User: What chemical problem does this site on the Deinococcus HigB family toxin, from a type II toxin-antitoxin system, pose for a nanobody?

Advisor: Its helices, strands and loops put aromatic and aliphatic side chains next to both positive and negative charges. A binder has to cover the greasy parts while leaving polar groups with partners. All structures and binding outcomes here are computed, and none has been measured.

User: Here are the sequences, each numbered sequentially, without an antibody numbering scheme.

Target: MMTICHHVCMPMNVIAWKKLKTFADRYPDALEPLDHWYKLARKANYTSFADVKEDFGSADWVGGYIVFNIGGNKYRLIVFPNFEGKRLLVEAIFTHKEYDAWKP

Starting nanobody: QVQLQESGGGLVQAGGSLRLSCAASGNIFSSNLNGWYRQAPGKEREFVAGILRRGGTIYADSVKGRFTISRDNAKNTVYLQMNSLKPEDTAVYYCAVLLGLSFDPEDPDQYWGQGTQVTVSS

The first mutant is R53->P/D107->E. In CDR2, R53 touches target L89 and holds target E91 by a salt bridge and a backbone hydrogen bond. In CDR3, D107 pairs with target R26. What happens?

Advisor: This mutant is expected to be a stronger binder and becomes the parent sequence. P53 rests against target E91 and E107 against target R26, without either salt bridge. Proline may stiffen the loop in a useful shape, but the two effects cannot be separated.

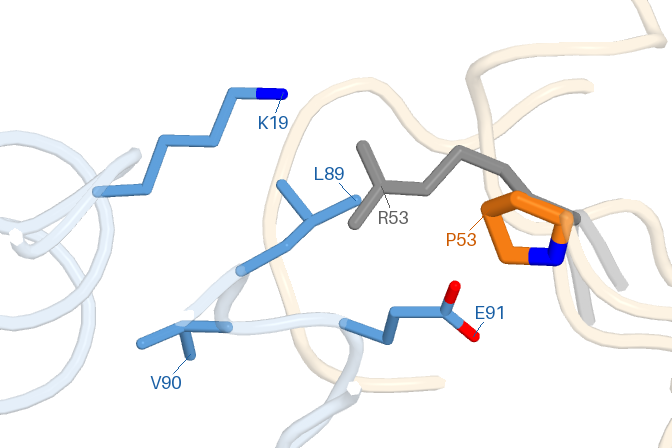
R53->P near target L89 and E91, with the old side chain gray, the new one orange and target residues blue. In every panel, a dashed line is a polar contact in that particular model; a bond that most other predictions lack is treated as absent in the text.

User: What about L33->Y/S102->R? L33 in CDR1 only grazes target E91 and A92, while S102 in CDR3 lies against target F23.

Advisor: It is expected to be a much weaker binder, with no reliable bound arrangement. Both side chains grow, so crowding is plausible, but either could be responsible.

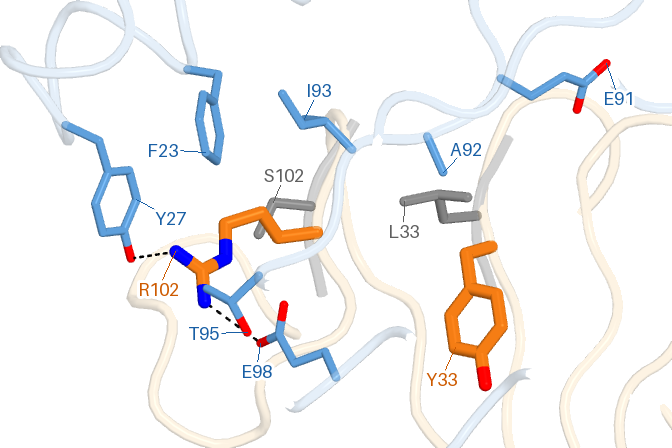
L33->Y/S102->R, with target F23, Y27, E91, A92 and E98.

User: Next is E106->N/E107->D. The backbone of E106 hydrogen-bonds to target R26, and E107 leans on that same arginine.

Advisor: Predicted binding is about the same, so the parent sequence stays. N106 keeps the backbone bond and D107 restores a salt bridge to target R26. An exposed ion pair may gain little over contact with water.

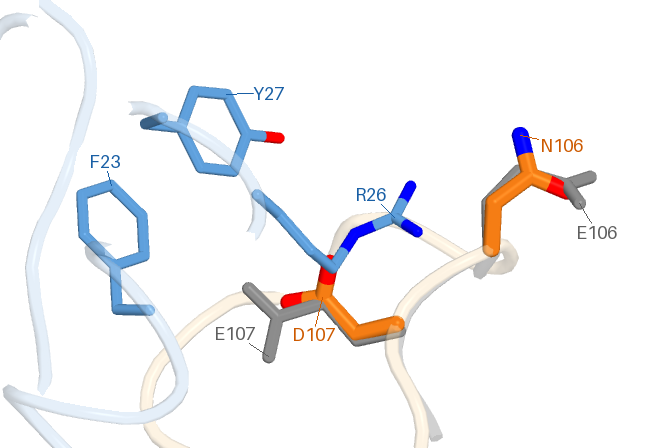
E106->N/E107->D beside target F23, R26 and Y27.

User: And E106->G alone, removing the side chain from the residue whose backbone binds target R26?

Advisor: Expected binding is essentially unchanged, and the glutamate stays. Glycine makes the same backbone bond, which suggests the side chain contributes little.

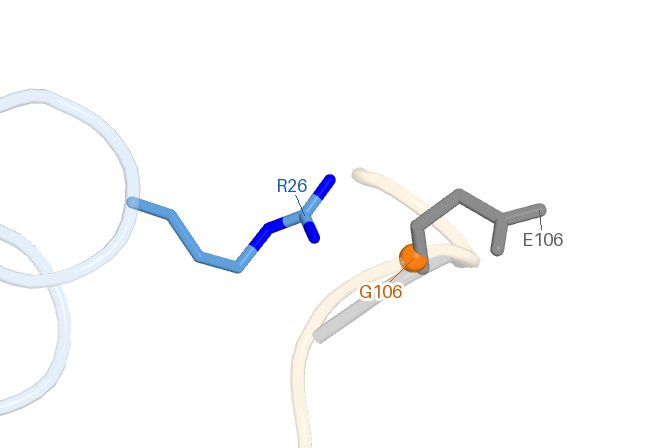
E106->G beside target R26.

User: How does T57->S/I58->Q fare in CDR2? T57 pairs backbone to backbone with target K103, and I58 sits against target E98, A101 and W102.

Advisor: A much weaker binder is expected. S57 keeps the backbone pairing. Q58 hydrogen-bonds to the backbone of target E98 but loses target W102, and binder E107 slips off target R26. Losing hydrophobic cover on the tryptophan may be the cost, though neither replacement appears alone.

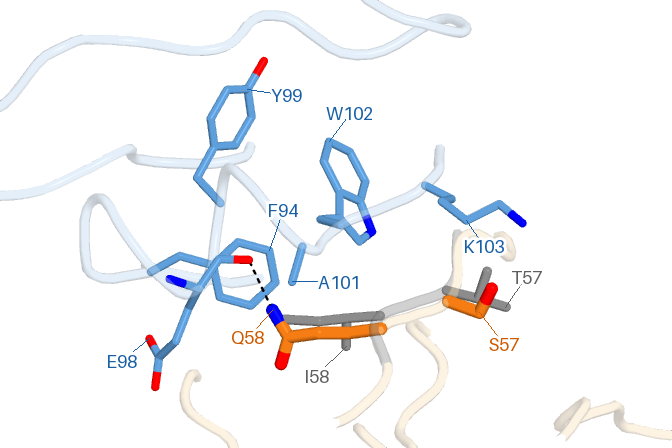
T57->S/I58->Q, with target E98, A101, W102 and K103.

User: Consider G56->K/L101->G. G56 in CDR2 brushes target Y65, W102, K103 and P104. L101 in CDR3 nestles among target K19, L20, V90, E91 and A92, pairing its backbone with target I93.

Advisor: This one is expected to be a far weaker binder, and no convincing complex emerges. Glycine would empty a largely hydrophobic niche, while lysine could crowd the target's tail. Either might be enough.

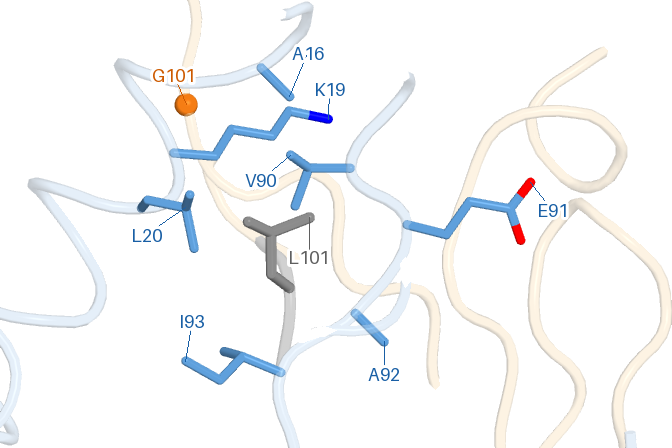
L101->G laid onto the parent sequence's pose, among target K19, L20, V90, A92 and I93.

User: What of R54->G/I58->V? R54 in CDR2 contacts target F80 and forms a salt bridge with target E91. I58 covers target E98, A101 and W102.

Advisor: The mutant is expected to be a weaker binder. The backbone at binder positions 54 to 56 now hydrogen-bonds to target Y65, and G54 also to target E91. V58 touches target F94, A101 and W102. The new bonds apparently fail to offset the lost bulk and charge.

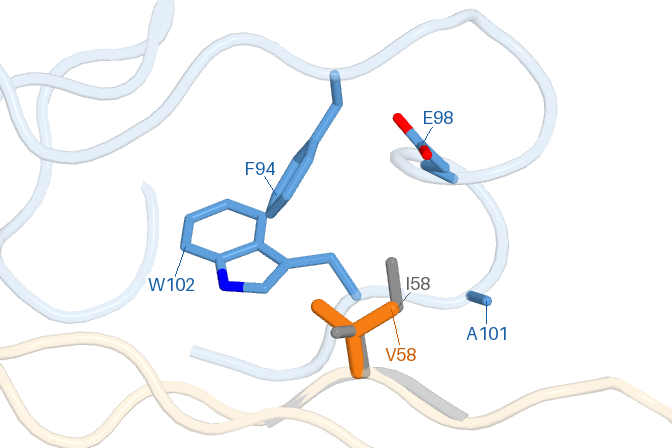
I58->V, with target F94, E98, A101 and W102.

User: Then S102->N, where the binder's serine meets target F23?

Advisor: The prediction is for comparable binding, and the serine stays. N102 only skims target F23, Y27, I93 and E98, perhaps too short to engage them. Elsewhere, binder R54 and G56 gain backbone hydrogen bonds, while D104 loses its bond to target Y27.

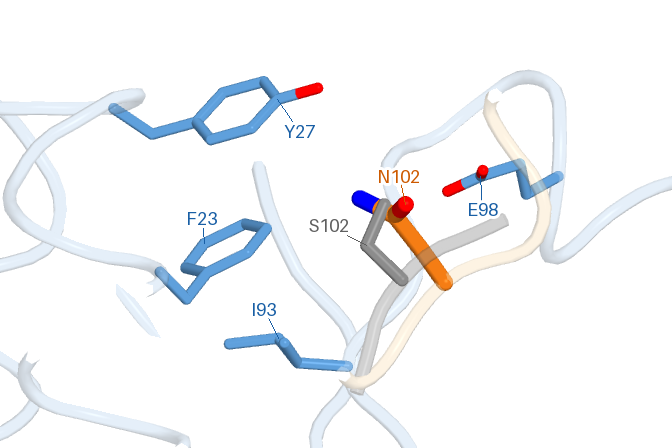
S102->N among target F23, Y27, I93 and E98.

User: Now L52->R/L101->Y. L52 in CDR2 contacts target Y65, A92, F94 and W102, and L101 fills the niche by target L20 and V90.

Advisor: Expect a much weaker binder, without a dependable pose. A charge among aromatic rings and a bulky ring in a leucine-sized space are both plausible causes.

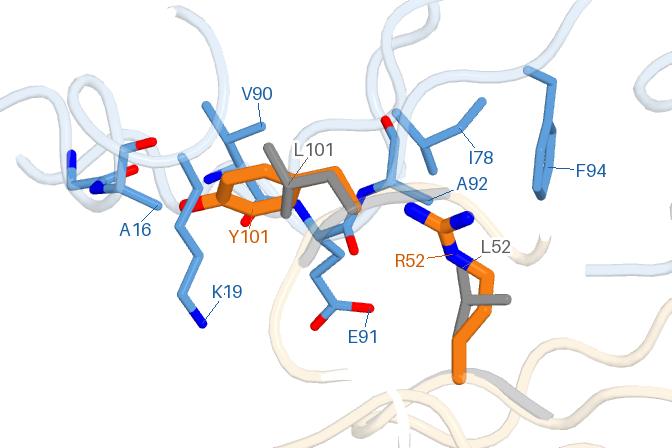
L52->R/L101->Y laid onto the parent sequence's pose, with target K19, I78, V90, A92 and F94.

User: What does G56->S do? The glycine makes only glancing contact with target Y65, W102, K103 and P104.

Advisor: It is expected to give a stronger binder, and this is the new parent sequence. S56 hydrogen-bonds to target W102 and fits against both that ring and target P104. A small polar side chain seems to fill spare room, outweighing the loss of the R54 salt bridge to target E91 and the L52 contact with target A92.

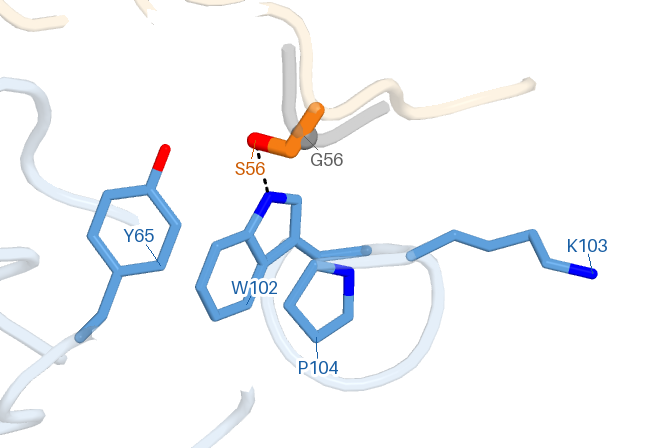
G56->S, with target Y65, W102, K103 and P104.

User: And P53->F/T57->K? P53 rests on target E91, and T57 has its backbone pairing with target K103.

Advisor: The result is expected to be a much weaker binder. F53 adds contact with target L89 and K57 keeps the pairing, so the contacts do not explain it. Losing proline's rigidity or putting lysine beside lysine might.

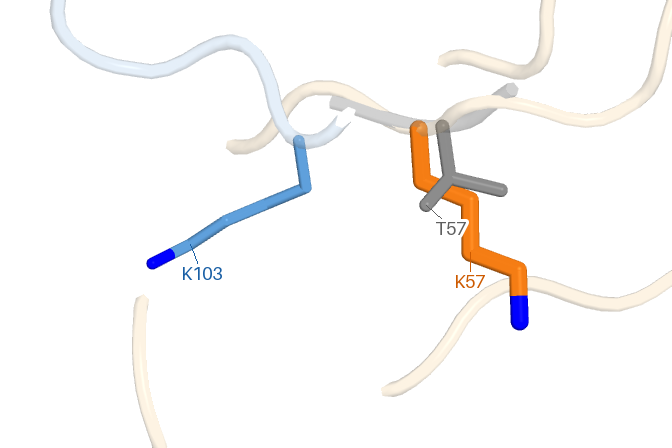
T57->K beside target K103.

User: How about R54->Y? In this parent sequence the arginine lies against target F80 and E91.

Advisor: A weaker binder is expected. Y54 keeps both contacts, reaches target L89 and makes a backbone hydrogen bond to target E91. Binder N32 and S56 gain hydrogen bonds, while S102 leaves target F23. The contacts give no clear cause, though a positive charge near target E91 may help even without a salt bridge.

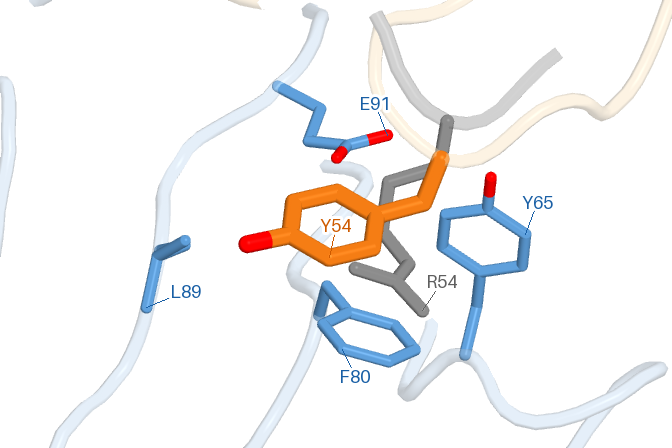
R54->Y, with target Y65, F80, L89 and E91.

User: Take L52->Y/T57->Y. L52 now touches target F94 and W102, and T57 still pairs with target K103.

Advisor: This pair is expected to make a far weaker binder. Y52 adds contact with target E91 and A92, and Y57 leans on target K103. However, binder P53 and L101 lose target E91, and L101 loses its backbone pairing with target I93. The extra bulk may pry the neighboring contacts apart.

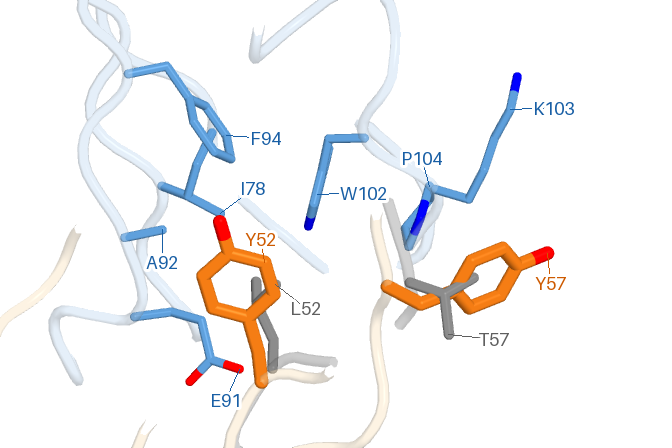
L52->Y/T57->Y, with target E91, A92, F94, W102 and K103.

User: What about R54->G/I58->V with S56 present? R54 lies on target F80 and E91, and I58 on target E98, A101 and W102.

Advisor: Here it is expected to be a much weaker binder, with no trustworthy pose. The earlier version bound target Y65 through a glycine-rich backbone, an arrangement that serine at 56 may hinder.

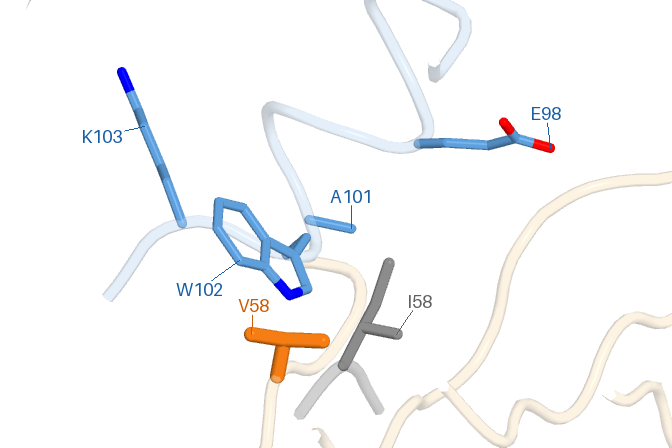
I58->V, with target E98, A101, W102 and K103.

User: Next, L101->I. The leucine contacts target K19, L20, V90, E91 and A92 and pairs with the backbone of target I93.

Advisor: It is expected to be an equally strong binder, near enough, and leucine stays. I101 keeps all of that and also touches target F23 and the I93 residue more closely, while binder E107 loses a salt bridge it has formed with target R26. The niche seems to accept either aliphatic shape at this size.

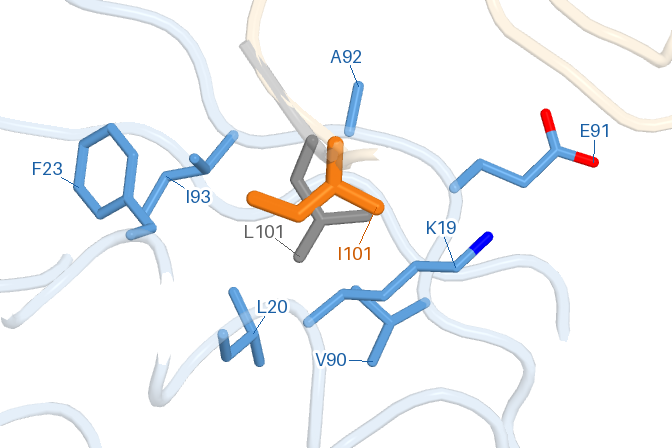
L101->I among target K19, L20, F23, V90, A92 and I93.

User: And T57->V, at the residue that pairs with target K103?

Advisor: Little change in binding is predicted, so threonine stays. V57 keeps the backbone pairing and touches target K103, and binder R54 regains its salt bridge to target E91. Valine has nearly threonine's shape, so the hydroxyl appears dispensable.

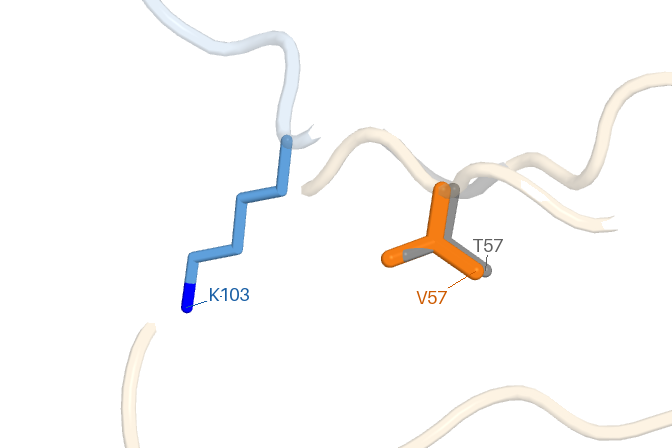
T57->V beside target K103.

User: What does S102->R do alone? The serine's contact is with target F23.

Advisor: This mutant is expected to be a stronger binder and takes over as the parent sequence. R102 lies along target F23, hydrogen-bonds to target Y27 and forms a salt bridge with target E98, probably using reach and charge that serine and asparagine lack. Target K19 trades binder L99 for S31 and N32, and binder D104 releases target Y27. This points to L33->Y as the trouble in the earlier pair, although that background lacked S56.

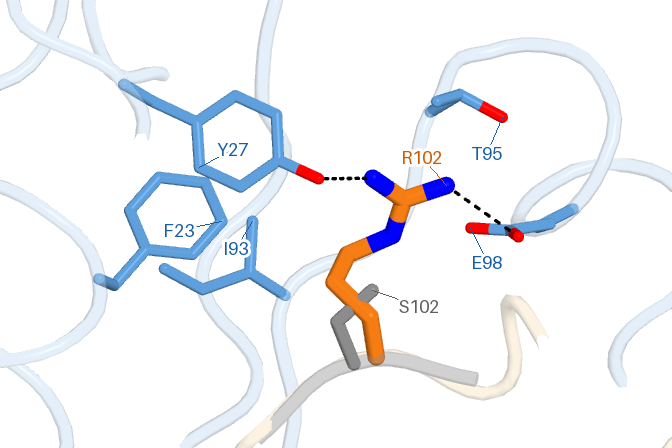
S102->R among target F23, Y27, I93, T95 and E98.

User: Consider L33->H/E106->L. L33 just grazes target E91 and A92, and the E106 backbone binds target R26.

Advisor: It is expected to be a much weaker binder, and the pose shifts. H33 hydrogen-bonds to the backbone of target E91 and presses on target A92, while L106 hardly reaches target R26. Binder S31 and N32 lose target K19, and L52 loses target W102. As with tyrosine, a ring at 33 may displace the binder, though L106 could contribute.

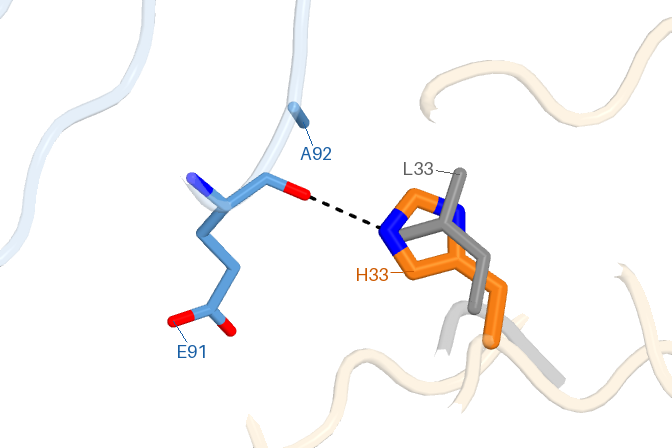
L33->H beside target E91 and A92.

User: Which design is best overall?

Advisor: The one carrying R53->P/G56->S/S102->R/D107->E. It is expected to be a much stronger binder than the start, and its interface is modelled with confidence.

Final nanobody: QVQLQESGGGLVQAGGSLRLSCAASGNIFSSNLNGWYRQAPGKEREFVAGILPRGSTIYADSVKGRFTISRDNAKNTVYLQMNSLKPEDTAVYYCAVLLGLRFDPEEPDQYWGQGTQVTVSS

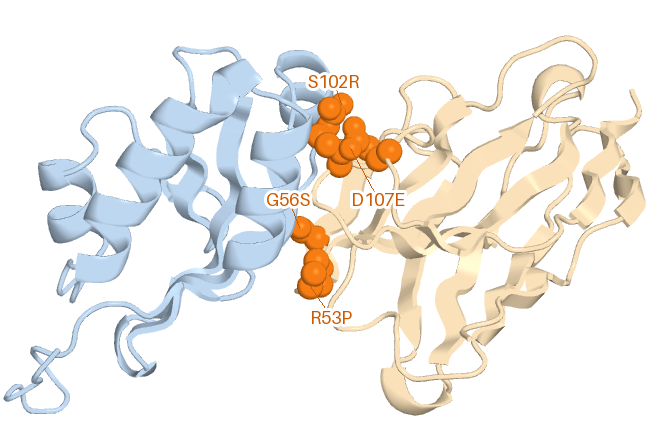
The whole final complex, with the target pale blue, the binder pale orange and side chains that differ from the start as orange spheres.

User: So what does this target want from a binder?

Advisor: The predictions favor aliphatic side chains at binder positions 52 and 58 against target W102 and its neighbors, and leucine or isoleucine at 101 by target L20 and V90. Backbone pairing, from 101 to target I93 and from 57 to target K103, flanks this core, with threonine or valine suiting 57.

Around it, they favor serine at 56 for target W102, arginine at 54 near target F80 and E91, and arginine at 102 for target F23, Y27 and E98. Proline at 53 and glutamate at 107 are favored as a pair. Position 106 works through its backbone and accepts glutamate, asparagine or glycine.

They disfavor tyrosine at 54. On the weaker evidence of paired replacements, avoid rings at 33, bulk or charge at 52 and 57, a smaller or polar residue at 58, and glycine or tyrosine at 101. Extra contacts are a poor bargain when they disturb the existing fit.